Shaping a nanobody against an actinomycete HNH endonuclease

The target is an HNH endonuclease from Actinomycetes, or possibly one domain of it, and belongs to a family of enzymes that cut nucleic acids. Its sequence is: MNKRFCCESCQVCFNQELRRARKRGLPSQRINRAEVFARDNYTCHICLKSIEDKPVVDHLIPLALKDSPGHVWENVAAAHAYCNGSKGARVRPEDYDLYIRLSLGGSVCA

The binder is a nanobody of 113 residues, which starts as: DVQLVESGGGLVQPGGSLRLSCAASESIFRFRPMAWYRQGPGEQRELVAVIFGDGITYYADSVKGRFTISRDNAKNMVYLLMSNLRPEDTAVYYCNRLSSGPWGQGTQVTVSS

Predicted complex (target, then binder):
Amino acid sequence: MNKRFCCESCQVCFNQELRRARKRGLPSQRINRAEVFARDNYTCHICLKSIEDKPVVDHLIPLALKDSPGHVWENVAAAHAYCNGSKGARVRPEDYDLYIRLSLGGSVCA
Amino acid sequence: DVQLVESGGGLVQPGGSLRLSCAASESIFRFRPMAWYRQGPGEQRELVAVIFGDGITYYADSVKGRFTISRDNAKNMVYLLMSNLRPEDTAVYYCNRLSSGPWGQGTQVTVSS
Repeated sequence: MNKRFCCESCQVCFNQELRRARKRGLPSQRINRAEVFARDNYTCHICLKSIEDKPVVDHLIPLALKDSPGHVWENVAAAHAYCNGSKGARVRPEDYDLYIRLSLGGSVCA
Repeated sequence: DVQLVESGGGLVQPGGSLRLSCAASESIFRFRPMAWYRQGPGEQRELVAVIFGDGITYYADSVKGRFTISRDNAKNMVYLLMSNLRPEDTAVYYCNRLSSGPWGQGTQVTVSS
């Protein structure tokens, strides 16, 4: 079986998020996913537990939402793939709180 | 050009009100959450209020219920309506995105009898 896909868990798929933000005219930065995981100490921002296998990067305020801050360092965080899928395109009060915390130099677990 | 211009400060008696304004460049403002900070004499700059592009707001406990942040996305403007002012609200007020700079000159608010 020969699968040709790039999932949310790889840098190539993640680089496409930069292009998505640009297409929407949103703020965008180059972001290295490994640096996001290191910043977050491999902690899922959604469930607050360690990620043992194949972390993904979640946009706190999804790119699809009106007036999203875009693809920027303060708007991304580590997550379990399952937790990210379950959250979907919703934004939670905790996501705004984390955005503020990250903007001020804090971390997922503060 | 100047990237941030705060205005609307002044001298006011306790219990009074002021409305601060901030004109920001598009590069600072566009889609970003915006915030008001303040710095009192000999103090560190502290976050006062935040407003996201979608209108969601957050306030420091010391000002909650007395201050209201708002934004006009079409004009790249942010406002802070301050009510029931107290002497401890005396500070230079700055607007910015959620970041450590760049900073404008700020606008002085003095609450004194």

The site on the target combines a helical stretch, running from Pro93 to Leu104, with loops that include Leu26, Pro27, Ile61, Asp67 and Pro69. Both chains are numbered sequentially, without an antibody numbering scheme. All structures and binding effects here are computed estimates that only experiments could confirm. Each variant is compared with the parent sequence, meaning the best design up to that point.

What does L98H do in CDR3, where the binder's Leu98 rests against the target's Tyr99, Ile100 and Ser103? The variant ranks far lower, and no reliable binding arrangement emerges. A polar ring is probably a poor substitute for leucine on this largely hydrophobic face of the helix.

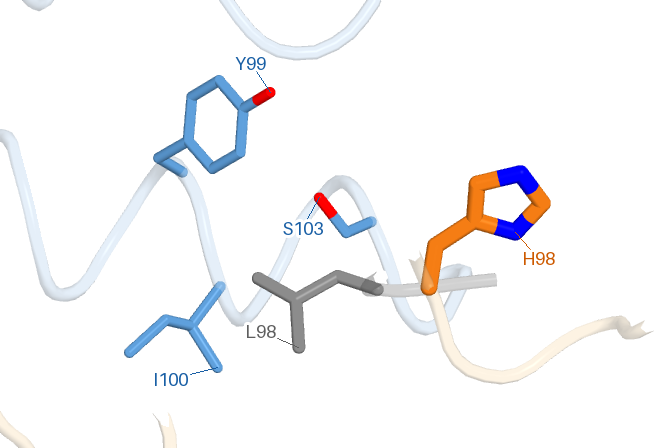
L98H is overlaid on the earlier pose near target Tyr99, Ile100 and Ser103, with the old side chain gray, the new one orange and target residues blue. In every panel, a dashed line is a polar contact in that particular model; the text goes by what most predictions agree on, which may be fewer bonds.

How does P33L fare, replacing a CDR1 proline that touches the target's Pro69 and Tyr99? It is predicted to destabilize the complex severely, leaving the nanobody's placement uncertain. Leucine is larger and lacks the ring that restrains the backbone, and either difference could matter.

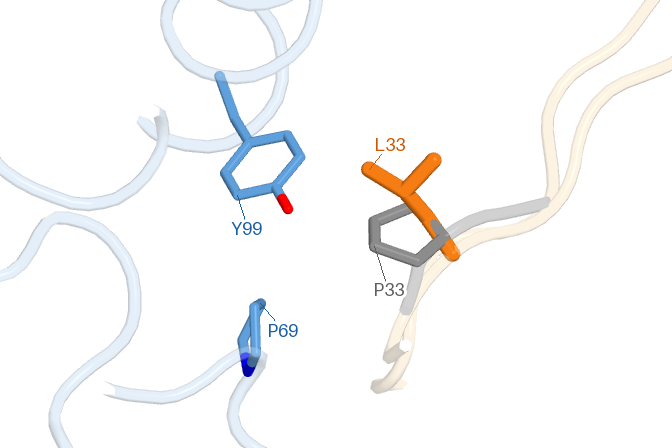
P33L is overlaid on the earlier pose beside target Pro69 and Tyr99.

What about F52M, in CDR2, where Phe52 nestles among the target's Ile61, Tyr96, Tyr99 and Ile100? Predicted affinity is lower, and the modelled pose is unreliable. Methionine is hydrophobic too, but its flexible chain likely fills this space less well than a flat ring.

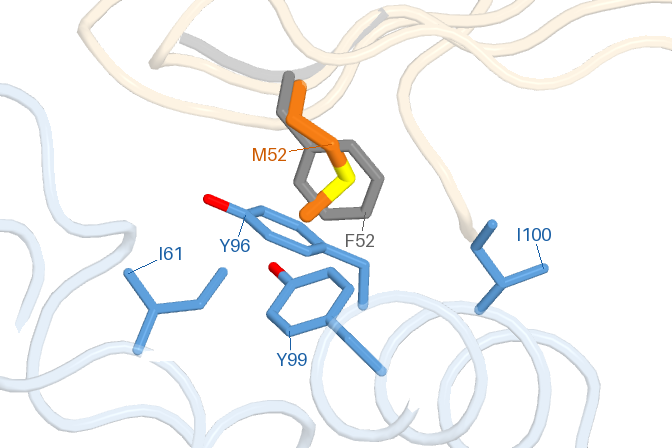
F52M is overlaid on the earlier pose among target Ile61, Tyr96, Tyr99 and Ile100.

What follows from S99L, given that the binder's Ser99 only grazes the target's Ser103? This variant ranks much lower and yields no trustworthy complex. So faint an original contact explains little, though leucine may crowd the helix or disturb CDR3.

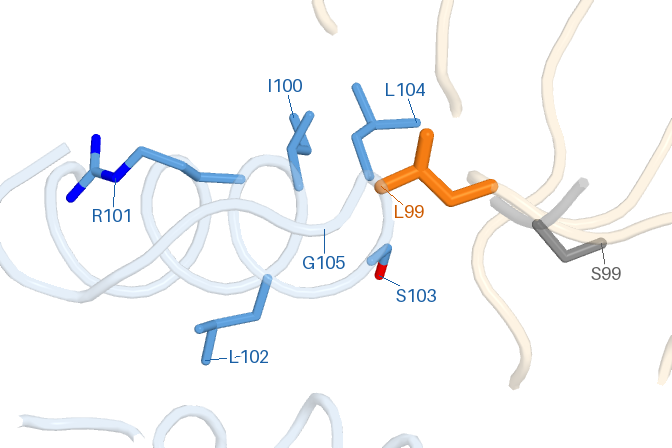
S99L is overlaid on the earlier pose alongside target residues Ile100 through Gly105.

How does D54N affect a CDR2 aspartate that lies against the target's Tyr96 and hydrogen bonds to it? The swap is predicted to stabilize the complex and joins the parent sequence. Asn54 keeps the hydrogen bond, although the packing lapses. Shedding a negative charge near the target's acidic Asp67 is a plausible source of the gain.

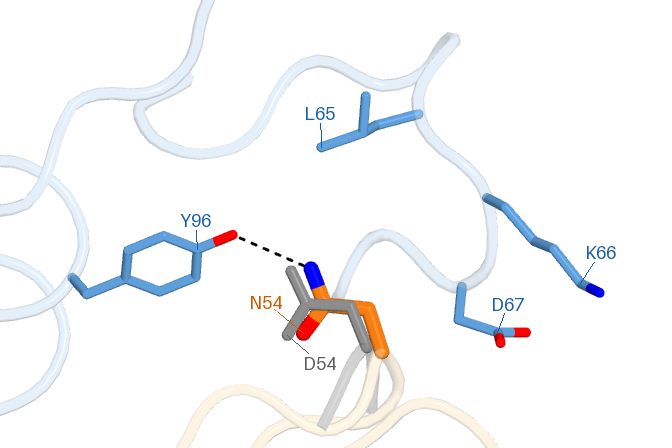
D54N is shown with target Leu65, Lys66, Asp67 and Tyr96.

What happens next door with G53S, where the binder's glycine just brushes the target's Asp67? The variant ranks lower. Ser53 now presses on Asp67, but the binder's Phe31 loses that same residue and its Pro33 loses the target's Pro69. The serine seems to gain its contact at the expense of CDR1.

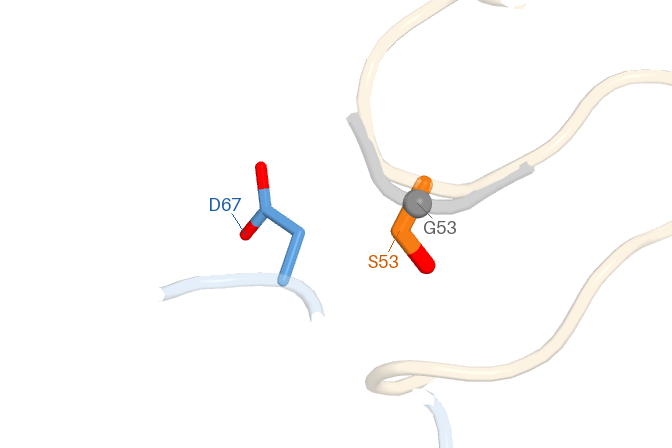
G53S is shown beside target Asp67.

What comes of F52M/I56R, which changes both the binder's ring amid Ile61, Tyr96, Tyr99 and Ile100 and its isoleucine on Tyr96? Predicted affinity is far lower, with no dependable pose. F52M was already unfavorable alone in an earlier parent sequence. Arginine may add to the damage, but it is never tested separately.

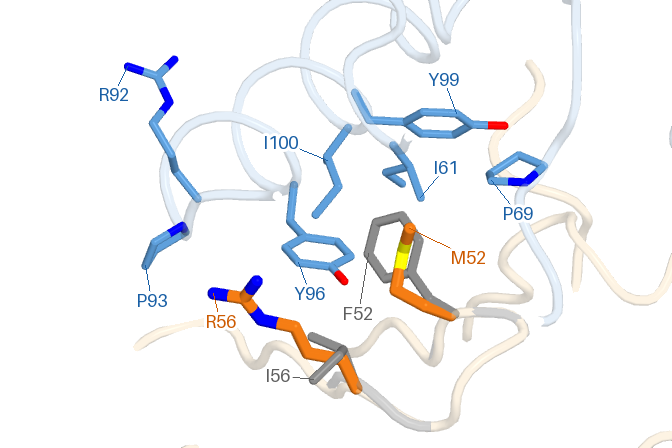
F52M/I56R is overlaid on the earlier pose near target Ile61, Tyr96, Tyr99, Ile100 and their neighbors.

How does L98S compare, putting a small side chain where leucine meets the target's Tyr99, Ile100 and Ser103? It ranks far lower, again without a well-defined complex. Histidine and serine differ greatly in size, so their shared loss of leucine's nonpolar surface is the likelier explanation.

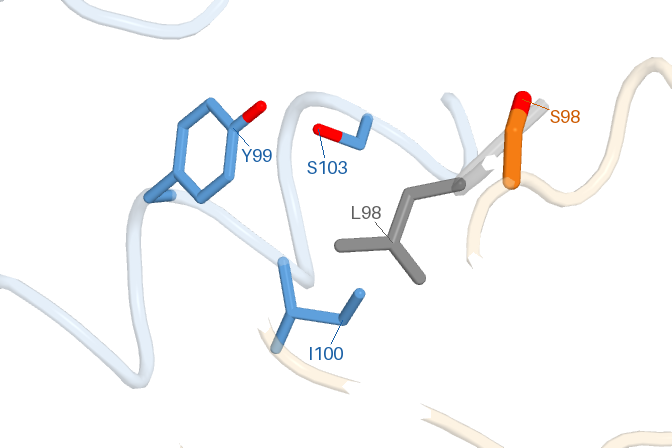
L98S is shown with target Tyr99, Ile100 and Ser103.

What is the effect of Y58R, at a CDR2 tyrosine that leans on the target's Ile100? Predicted affinity is higher, and the swap is carried forward. Arg58 still touches Ile100, while also packing against Asp97, forming a salt bridge with it and hydrogen bonding to the backbone of Pro93. Arginine appears to suit this spot because its stem can cover a hydrophobic residue while its charged tip reaches an acidic one.

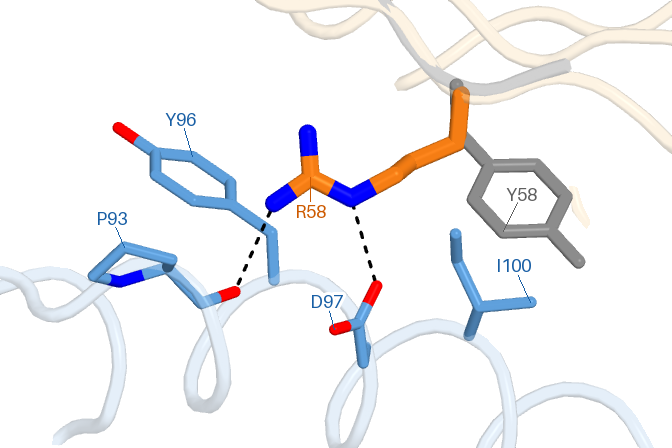
Y58R is shown with target Pro93, Tyr96, Asp97 and Ile100.

And R58I, which exchanges that arginine, with its links to Pro93, Asp97 and Ile100, for a branched hydrocarbon? It is predicted to destabilize the complex. Ile58 sits against the target's Tyr96 and Ile100 but makes neither polar interaction, suggesting that nonpolar packing alone cannot replace them.

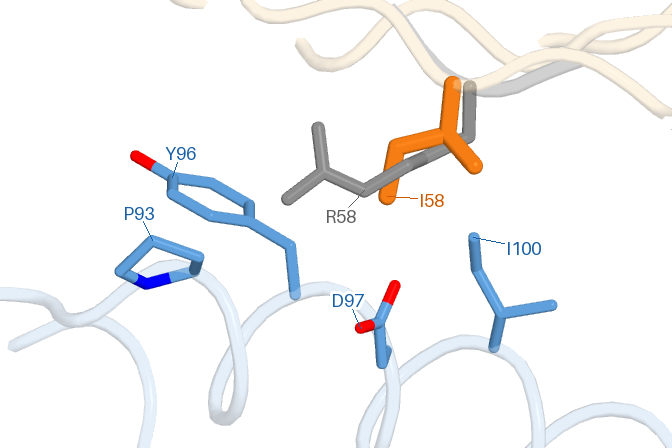
R58I is shown with target Pro93, Tyr96, Asp97 and Ile100.

Where does F52T lead, placing threonine at the ring's seat among the target's Ile61, Tyr96, Tyr99 and Ile100? The variant ranks much lower, and its docking is uncertain. A short, partly polar side chain presumably leaves much of this hydrophobic space empty.

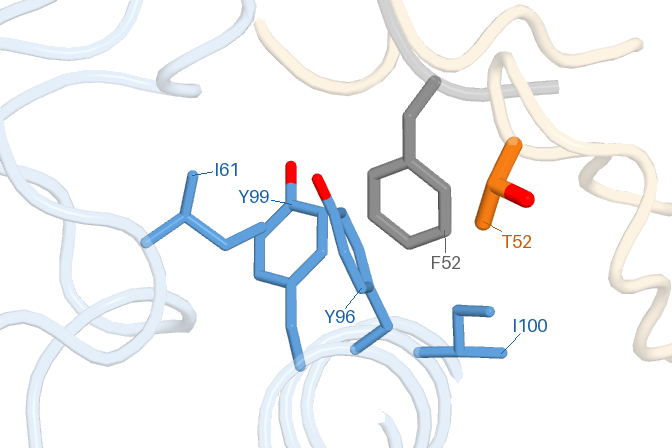
F52T is shown among target Ile61, Tyr96, Tyr99 and Ile100.

What about F52Y/N54A, which adds a hydroxyl to that same ring and removes the amide that hydrogen bonds to the target's Tyr96? The pair is predicted to destabilize the complex greatly, and no credible pose results. The hydroxyl may fit badly, the hydrogen bond may be missed, or both.

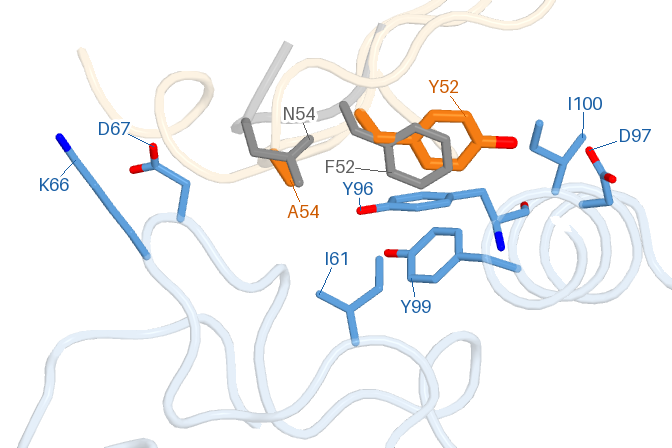
F52Y/N54A is overlaid on the earlier pose near target Ile61, Asp67, Tyr96, Tyr99, Ile100 and their neighbors.

How does G53A/I56F turn out, enlarging both the binder's glycine that skims Asp67 and its isoleucine on Tyr96? It ranks higher and becomes the parent sequence. Ala53 packs against the target's Asp67 and Phe56 against Tyr96, although Arg58 gives up its hydrogen bond to the Pro93 backbone. A methyl group may fill a small gap, and an aromatic ring may cover tyrosine better, but neither swap can be credited alone.

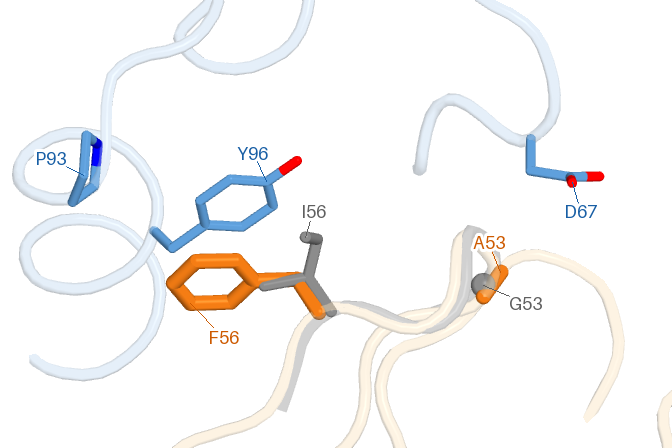
G53A/I56F is shown with target Asp67, Pro93 and Tyr96.

What does P33T change, now that the binder's Pro33 rests only on the target's Tyr99? Predicted affinity is lower. Thr33 also rests on Tyr99, so the contacts do not explain the drop. As with leucine, losing proline's hold on the loop is a possible cause.

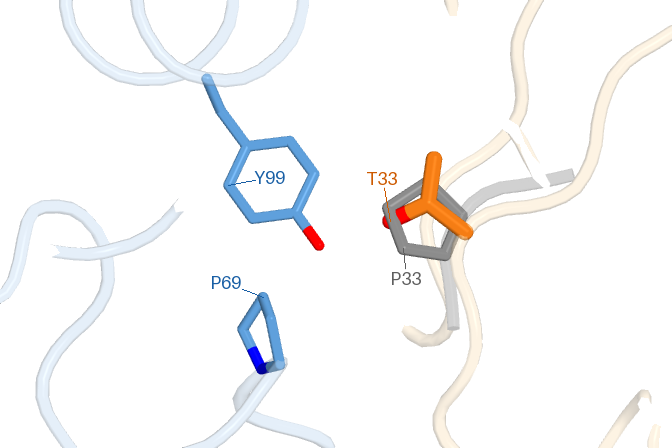
P33T is shown beside target Pro69 and Tyr99.

What if the binder's proline on Tyr99 and alanine on Asp67 trade identities, in P33A/A53P? This variant ranks lower. Pro53 stays against the target's Asp67, but Ala33 hardly reaches Tyr99, and the binder's Arg32 loses contact with the target's Pro27. A loosened CDR1 would fit these changes, though the new proline could also strain CDR2.

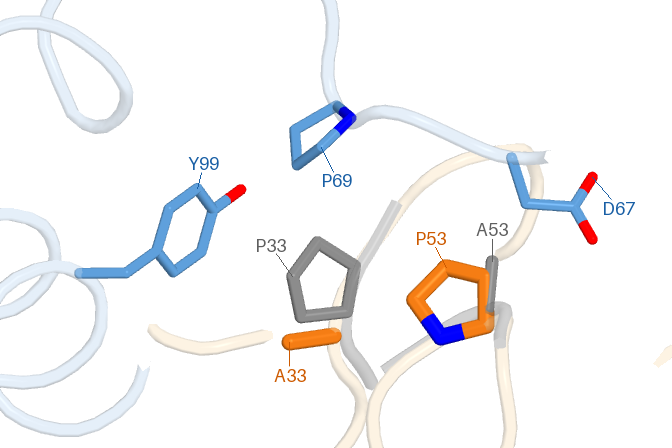
P33A/A53P is shown with target Asp67, Pro69 and Tyr99.

How about P33S/N54H, altering the binder's proline on Tyr99 together with its hydrogen bond partner for Tyr96? Predicted affinity is much lower. Ser33 scarcely meets Tyr99, yet His54 keeps the hydrogen bond and packs on the target's Leu65 and Tyr96. The binder's Phe31 also gains the target's Gly25, and Arg58 regains its bond to Pro93. Added contacts evidently need not mean a better design. Losing the proline is a reasonable suspect, but histidine's share is unknown.

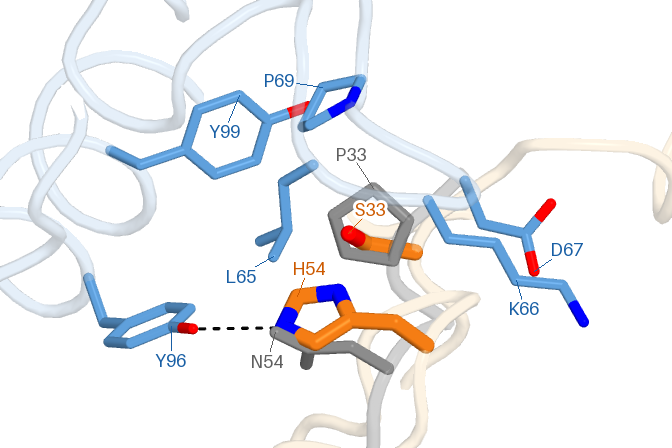
P33S/N54H is shown with target Leu65, Lys66, Asp67, Pro69, Tyr96 and Tyr99.

What does N54F do to the binder's asparagine that hydrogen bonds to Tyr96? It is predicted to destabilize the complex. Phe54 lies against the target's Lys66 and forms a backbone hydrogen bond with Asp67, but the bond to Tyr96 disappears and the binder's Phe31 parts from Asp67. The new contacts apparently fail to repay those losses.

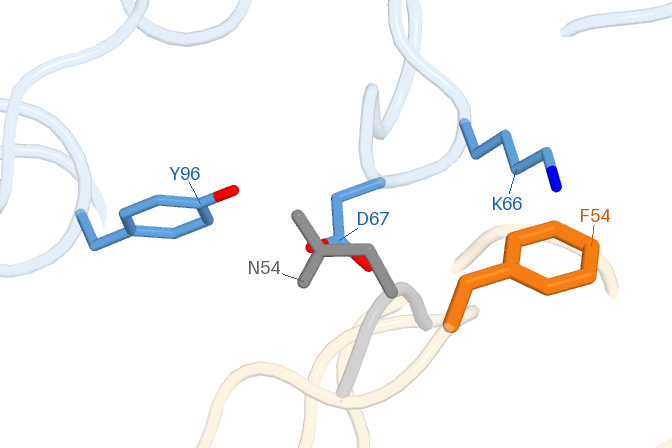
N54F is shown with target Lys66, Asp67 and Tyr96.

The best design overall carries G53A/D54N/I56F/Y58R, all in CDR2. It ranks far higher than the start, and its interface is predicted with confidence. Its sequence is: DVQLVESGGGLVQPGGSLRLSCAASESIFRFRPMAWYRQGPGEQRELVAVIFANGFTRYADSVKGRFTISRDNAKNMVYLLMSNLRPEDTAVYYCNRLSSGPWGQGTQVTVSS

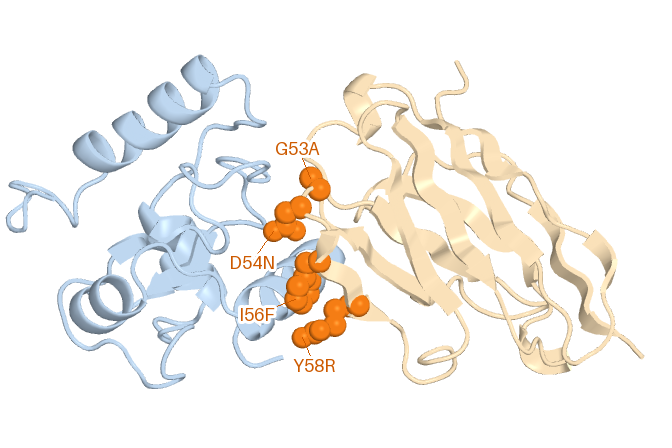
The final complex shows the target in pale blue and the binder in pale orange, with side chains that differ from the start as orange spheres.

What, then, does this target want from a binder? The predictions favor a hydrophobic core against the target's Ile61, Tyr96, Tyr99, Ile100 and Ser103, supplied mainly by the binder's Phe52 and Leu98. Val50 also touches Ile100, while Phe31 and Arg32 meet the target's loops, though these three are never varied. Proline is preferred at binder position 33, against Tyr99.

Around that core, the predictions favor a neutral asparagine at binder position 54 to hydrogen bond with Tyr96, and arginine at 58 to pair with Asp97 while covering Ile100. Alanine at 53 and phenylalanine at 56 are supported as a pair. They argue against replacing Phe52 or Pro33, and against polar residues at 98, leucine at 99, serine at 53, and purely nonpolar side chains at 54 or 58.